Student: The target is a PAS domain-containing protein from Pseudomonadota.

Target sequence: MGEETFHPDTRALLAYGRALAGAPGATPKKGGADQVLERLFVIERTKEGRMPIRTFGQDLVKVFGRDLREHDFARFFLAPDLALMNALIDASAAAGEPAIARVTAETVCGRKLGAEILLTPLKIDATLGNRYLGLFQALGGEHFLGGRNVQFLRLGSLHPPAAKTPKAMRLVVVND

Starting nanobody: EVQLVESGGGLVQAGGSLRLSCVASGITDVLFYNAWYRQPPGNERDWVATIGLSSTRYADSVKGRFTVSRDNAKNTLYLQMNSLEPEDTATYYCWDFLLVIWGQGTLVTVSS

A model of the two together, with the target as the first chain:
């Protein structure tokens, strides 16, 4: 999957995320990552399989309708999708590179928003655990949600890192 | 161990200036998304300023008086505070988005 198929802001952060995941001192591209700052979040994967959100940008309040601090990111996915998301995150960690999922964000009242979720492992001191920088990038239509809370994320397709994808992630789901 | 350490606080007369520093240690060599907050005595922590890779944002109460900057060669975040007012009296904290940590704070007291 070429980078041209993703939202421009997702592509801007993809280059920066590779620097964060792979090498200290890598220089991100100026300007692009600043456009997304309020759509960023940080999750931590626990040994129990939870993914608490440690911090998040304020634009996510408009989408999810609440303070996301310490909410379990994993709970947004139904069990089959969660297993695939865990495999995607594992591939990202193993490769040291960002991965992308395309999702449909859904409210309890049935309103829907297409989005891209970029996740990249953070190379932080081992004492800070297993953390990932995330981007939630709406693909248009976020005003349609009208401030209603997104309750779950339905997986559309997985885009693992190229060249080093684990066997479990070689099958890409592209059915929407 | 990963830490943020603020310094540069102190007592200053109204109209004066201070420069606060926040040094990150035990991290990678890149700071990315940082902020300053302040906690006036007996009050909650208020947002002051945010710095991304190249953009900055400021609370209305400090616009034009405060400037946030960062020197990634030194892993240091700065807050230049000019034209200080007694209402700026607070403990100032720096914050890092990726690390999700706060510094210990540095006290600024502005006397009239």
């Amino acid at each position: 999957m070429g980078e041209e198929t993703f939202h421009p802001d997702t592509r801007a952060l993809l280059a920066y995320g590779r620097a964060l995941a792979g090498a200290p001192g890598a220089t991100p591209k100026k300007g692009g990552a600043d456009q997304v700052l309020e759509r960023l979040f940080v999750i931590e994967r626990t040994k129990e399989g939870r993914m608490p959100i440690r911090t998040f940008g304020q634009d996510l309040v408009k989408v999810f309708g609440r303070d996301l601090r310490e909410h379990d990111f994993a709970r947004f996915f139904l069990a089959p999708d969660l297993a695939l998301m865990n495999a995607l995150i594992d591939a990202s960690a193993a490769a040291g590179e960002p991965a992308i999922a395309r999702v449909t964000a859904e409210t309890v009242c049935g309103r829907k928003l297409g989005a891209e979720i970029l996740l990249t492992p953070l190379k932080i001191d081992a004492t800070l655990g297993n953390r990932y920088l995330g981007l939630f990038q709406a693909l248009g239509g976020e005003h349609f949600l009208g401030g209603r809370n997104v309750q779950f994320l339905r997986l559309g397709s997985l885009h693992p890192p190229a060249a080093k994808t684990p066997k479990a992630m070689r099958l890409v789901v592209v059915n929407d | 161990e990963v830490q943020l350490v603020e310094s540069g606080g102190g007592l200053v007369q109204a109209g004066g200036s201070l420069r606060l520093s926040c040094v990150a240690s035990g991290i990678t060599d890149v700071l990315f998304y940082n902020a300053w907050y302040r906690q006036p005595p007996g009050n909650e922590r208020d947002w002051v300023a945010t710095i991304g890779l190249s953009s900055t944002r400021y609370a209305d109460s400090v616009k034009g008086r405060f400037t946030v900057s960062r020197d990634n060669a030194k892993n240091t975040l700065y807050l230049q505070m000019n034209s200080l007012e007694p209402e700026d009296t607070a403990t100032y904290y720096c914050w890092d988005f990726l690390l999700v940590i706060w510094g210990q704070g540095t006290l600024v007291t502005v006397s009239s």

All structures and outcomes here are computed rather than measured, so real binding may differ.

The first step changes the binder's F to E at position 32 and L to G at position 98. F32 touches target Y16, A33, L37 and L40, and L98 touches target L20, L122 and L133. What happens?

Tutor: Computed binding goes down sharply, so the start remains the reference, the design each step builds on. The model cannot place the variant reliably. Losing hydrophobic packing is a likely cause, but neither substitution can be singled out.

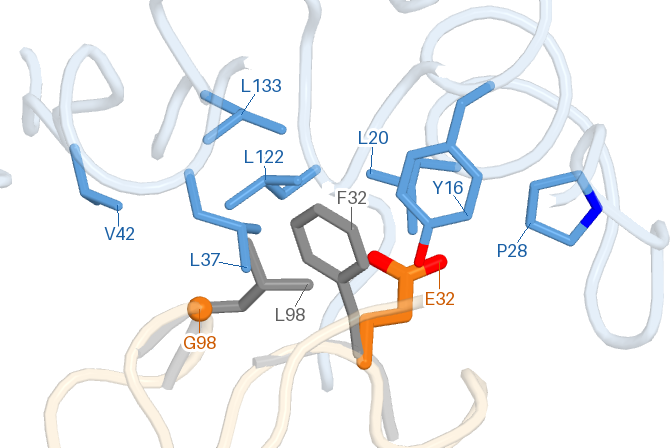
Positions 32 (F to E) and 98 (L to G), overlaid on the earlier pose near target Y16, L37 and L133, with old side chains gray, new ones orange and target residues blue. Only one of the repeated predictions is pictured each time, with dashes for its possible hydrogen bonds; a bond that most other predictions lack is treated as absent in the text.

Student: What about D to L at position 29, where aspartate only grazes target G25?

Tutor: This is expected to be a stronger binder and becomes the reference. Leucine rests against target I124, a nonpolar neighbor that probably suits it better than a charged residue.

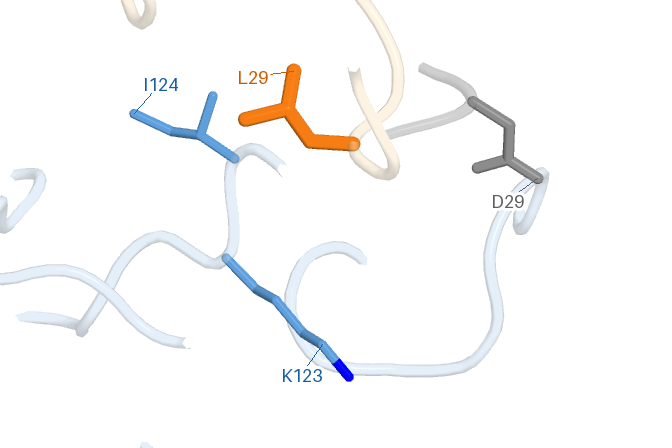
D to L at position 29 near target K123 and I124, with the old binder overlaid on the new pose.

Student: And L to I at position 29 with V to I at position 30? The old residues touch target I124 and G25, respectively.

Tutor: Computed binding is about level, and the reference stays. I29 meets target K123 and I124, while I30 meets target P28. Both remain nonpolar, which may explain the tolerance.

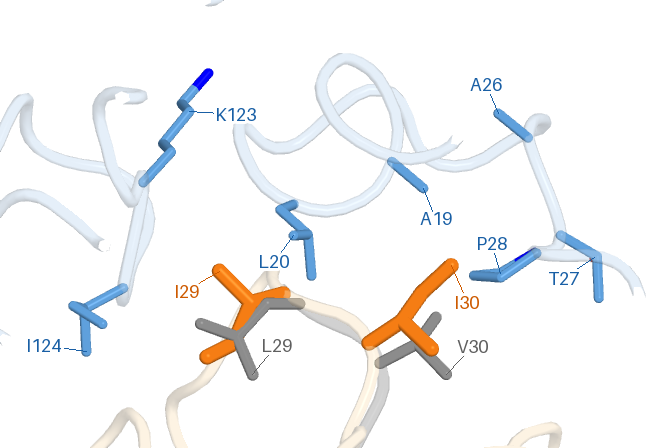
Positions 29 (L to I) and 30 (V to I), near target P28, K123 and I124.

Student: Binder L53 touches target Y16, P28 and A33, and its backbone hydrogen-bonds to D34. How does L to V at position 53 fare?

Tutor: It is predicted to be tolerated, without gain, and is not kept. Valine loses the packing but retains the backbone bond, suggesting that this packing is dispensable.

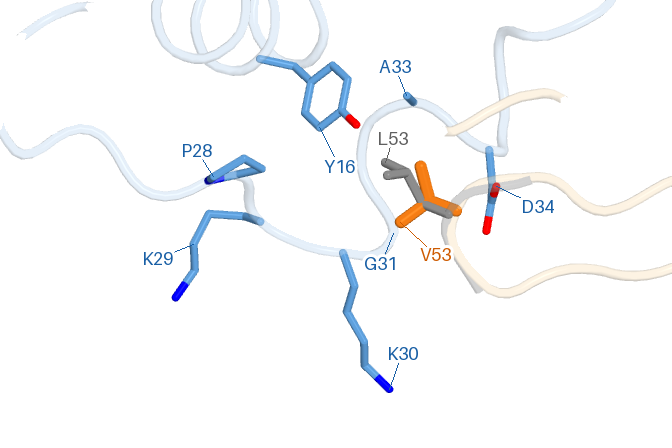
L to V at position 53, near target Y16, P28 and D34.

Student: Next come F to L at position 32 and Y to Q at position 33. F32 touches target Y16, L37 and L40; Y33 touches target L37 and hydrogen-bonds to E38.

Tutor: The variant is less likely to bind, by the model. L32 keeps only target Y16, and Q33 only target L37. Either the reduced packing or the missing bond could be responsible.

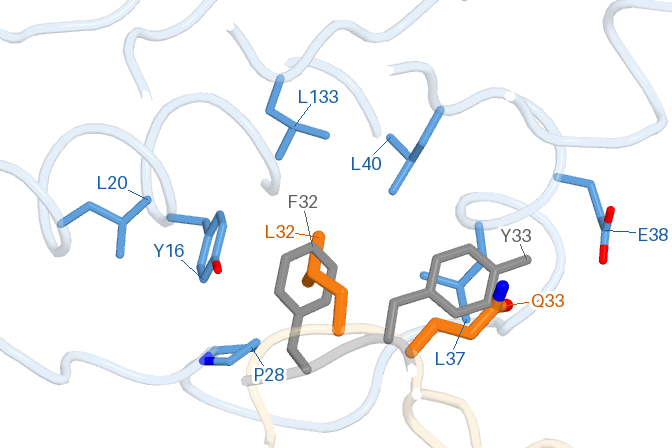
Positions 32 (F to L) and 33 (Y to Q), near target Y16, L37 and E38.

Student: What does F to Y at position 97 do? This CDR3 ring sits among target L40, F41, V42, T55 and F56.

Tutor: Computed binding goes down. Tyrosine retains only target T55, perhaps because its hydroxyl fits poorly in this largely nonpolar site.

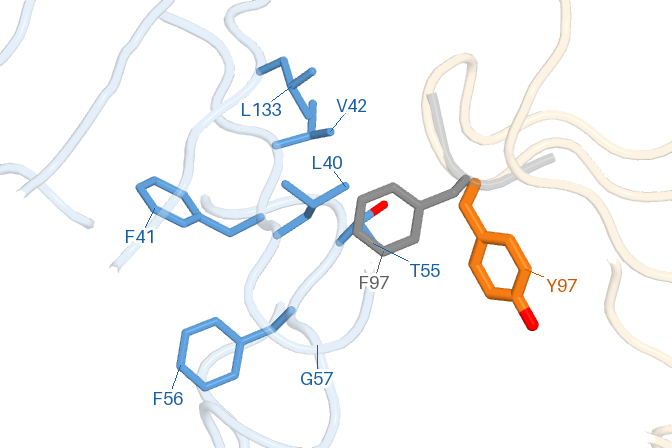
F to Y at position 97, near target L40, V42 and T55.

Student: And R to N at position 57, where arginine forms a salt bridge with target E38?

Tutor: That is predicted to be damaging. Asparagine makes no lasting contact, presumably lacking the reach and charge to pair with the glutamate.

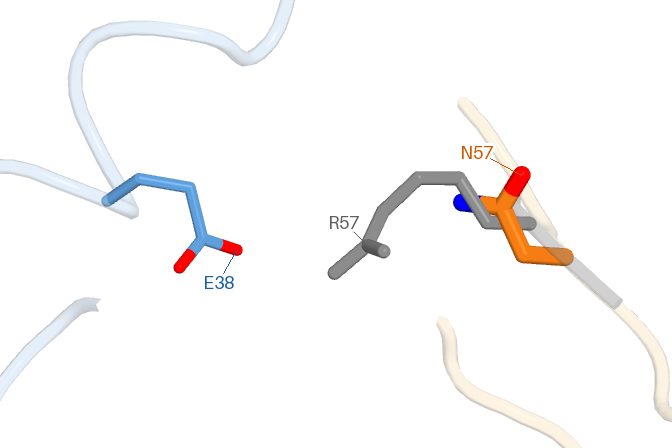
R to N at position 57, with target E38.

Student: Suppose F to Y at position 97 comes with V to Y at position 100. F97 occupies the site around target L40, and V100 touches target V42, R54 and T55.

Tutor: This is expected to be a much weaker binder, with no dependable placement. Since Y97 alone costs less, extra bulk at position 100 may add crowding.

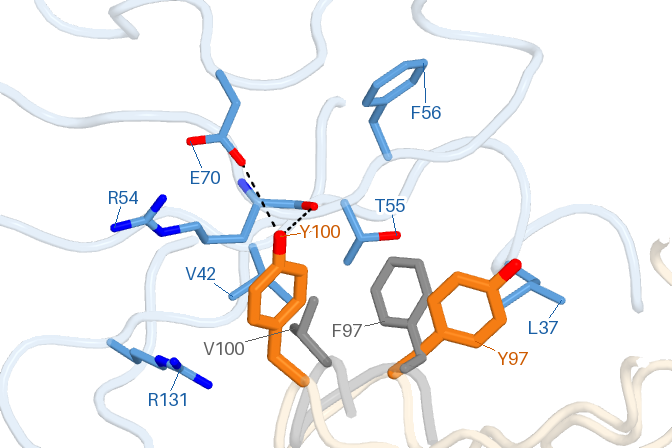
Positions 97 (F to Y) and 100 (V to Y), near target V42, R54 and T55.

Student: Binder L98 lies against target L122 and L133, with a backbone hydrogen bond to R131. What about L to F at position 98?

Tutor: Computed binding drops. Of those partners, phenylalanine keeps only target L133. The site may fit a branched side chain better than a broad ring.

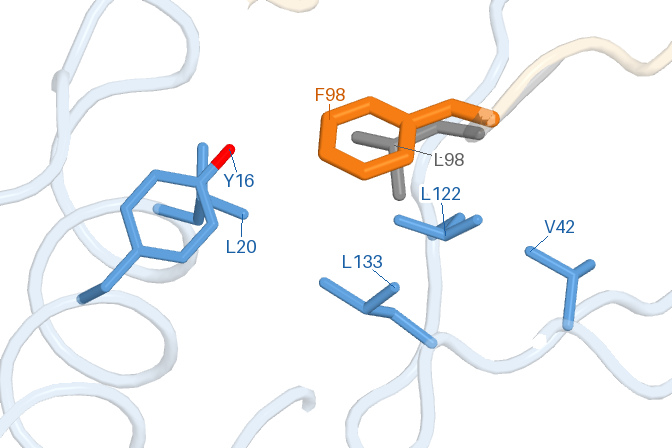
L to F at position 98, near target L122 and L133.

Student: How about Y to L at position 33, where tyrosine touches target L37 and hydrogen-bonds to E38?

Tutor: It is predicted to be severely damaging. Leucine still meets target L37 but cannot bond to E38, so nonpolar contact alone seems insufficient.

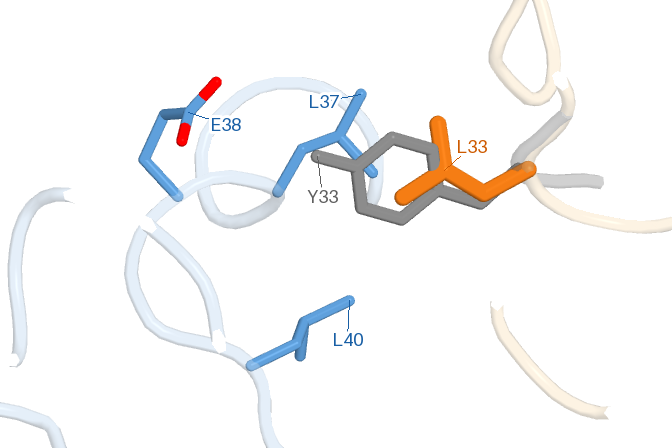
Y to L at position 33, near target L37 and E38.

Student: And F to L at position 97, replacing the ring among target L40, F41, V42, T55 and F56?

Tutor: A weaker binder is expected. Leucine touches target L40 and V42 and makes a backbone hydrogen bond to T55, but loses F41 and F56. It probably underfills the site.

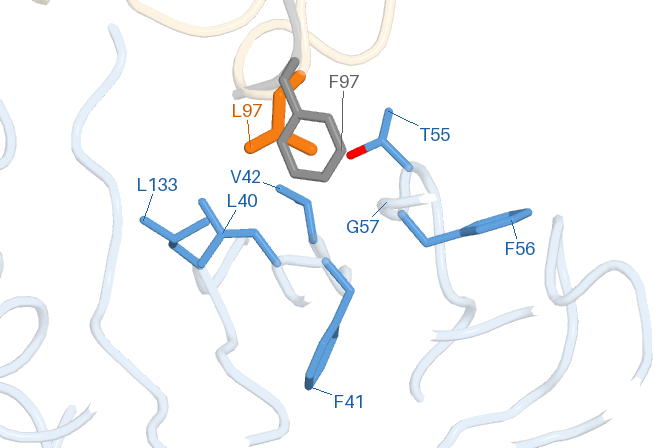
F to L at position 97, near target L40, F41, V42 and F56.

Student: The next step pairs V to T at position 30 with G to R at position 52. V30 touches target G25, while G52 just brushes target D34 and L37.

Tutor: Computed binding goes up, and both join L29 in the new reference. T30 touches target G25 and T27 and hydrogen-bonds to the G25 backbone. R52 lies along target D34 and L37 and forms a salt bridge with E38, which binder R57 gives up. Either substitution, or both, could supply the gain.

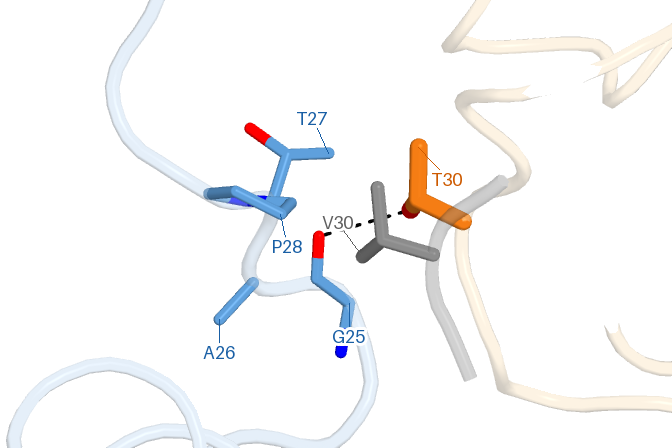
V to T at position 30, near target G25 and T27.

Student: What of F to Q at position 32 with Y to R at position 33? F32 now touches target Y16, P28, L37 and L40, and Y33 engages target L37 and E38.

Tutor: By the model, this variant is far less likely to bind, and its placement is uncertain. Flexible polar side chains probably cannot replace the aromatic packing, though their separate effects are unknown.

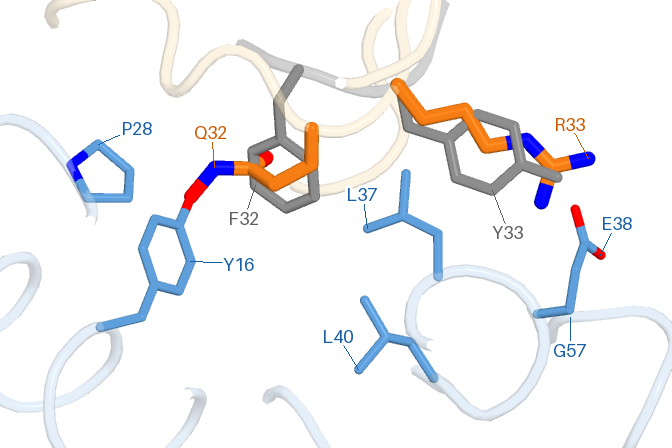
Positions 32 (F to Q) and 33 (Y to R), near target Y16, L37 and E38.

Student: Then T to S at position 30 with W to F at position 95? T30 bonds to target G25 and touches T27; W95 rests on target T55.

Tutor: Computed binding falls steeply. S30 has no stable contact, F95 scarcely reaches target T55, and binder Y33 loses its bond to target E38. Shrinking both residues may loosen the wider interface.

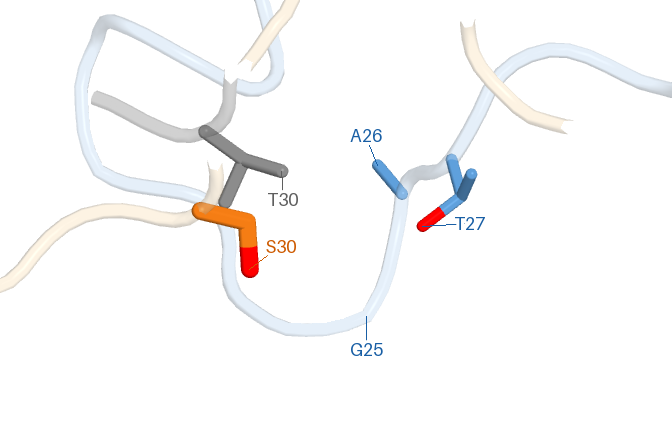
T to S at position 30, near target G25, A26 and T27.

Student: Consider L to P at position 53 with S to R at position 54. L53 touches target P28, K30 and L37, and both residues hydrogen-bond to target D34.

Tutor: The pair is predicted to be very damaging. P53 keeps only target L37, while R54 touches target G31 and retains just the backbone bond to D34. Proline lacks an amide hydrogen and arginine lacks serine's hydroxyl, so together they probably disrupt the bonding around that aspartate.

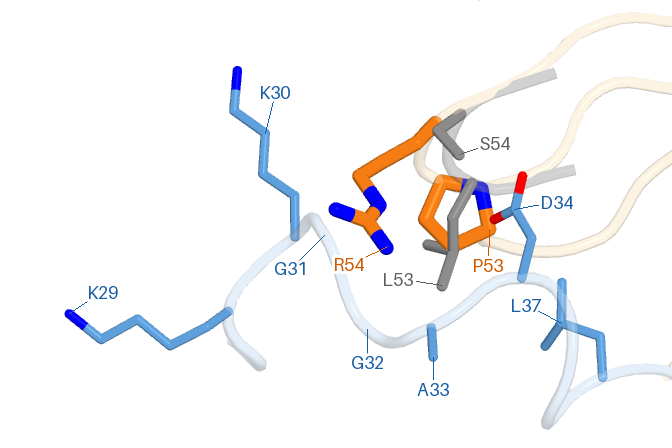
Positions 53 (L to P) and 54 (S to R), near target G31, D34 and L37.

Student: And Y to N at position 33, where tyrosine lies against target L37 and E38 and bonds to the latter?

Tutor: This is expected to be a weaker binder. Like glutamine and leucine, asparagine keeps target L37 but misses E38, suggesting that tyrosine's reach and hydroxyl both matter.

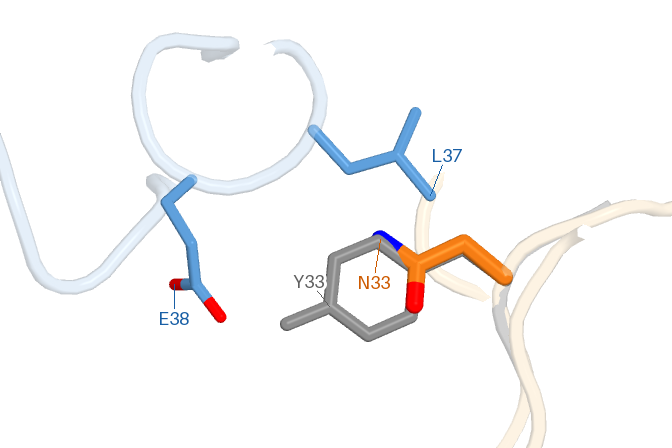
Y to N at position 33, near target L37 and E38.

Student: Which design comes out best?

Tutor: The one carrying D to L at position 29, V to T at position 30 and G to R at position 52. It is expected to be a much stronger binder than the start, and its interface is predicted with confidence.

Its sequence: EVQLVESGGGLVQAGGSLRLSCVASGITLTLFYNAWYRQPPGNERDWVATIRLSSTRYADSVKGRFTVSRDNAKNTLYLQMNSLEPEDTATYYCWDFLLVIWGQGTLVTVSS

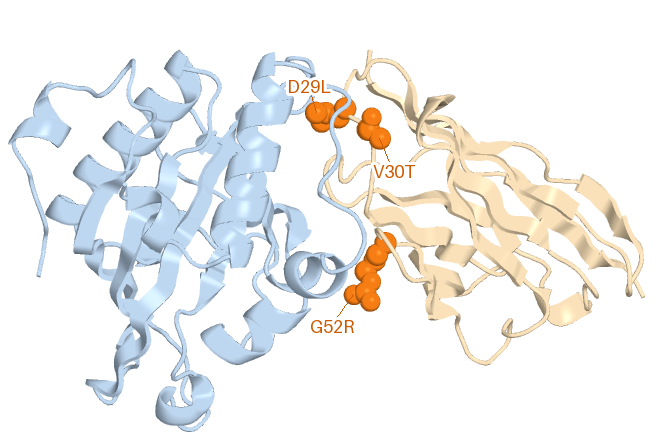
The whole final complex, with the target pale blue, the binder pale orange and the side chains that differ from the start as orange spheres.

Student: So what does this target want from a binder?

Tutor: The predictions favor closely fitted nonpolar side chains: F97 among target L40, F41, V42 and F56, L98 against target L133, and leucine or isoleucine at position 29 beside target I124. Binder F32 also appears useful, though it changes only in pairs.

They also favor polar partners for the target's acidic helix: Y33 and an arginine for target E38, and backbone and serine hydrogen bonds from binder positions 53 to 55 for target D34. Binder T30 and R52 are supported as a pair.

By the model, the things to avoid are tyrosine or leucine at 97, phenylalanine at 98, replacing Y33, and removing the salt bridge without a substitute. Paired substitutions also caution against polar residues at 32, extra bulk at 100, smaller residues at 30 and 95, and proline at 53 with arginine at 54.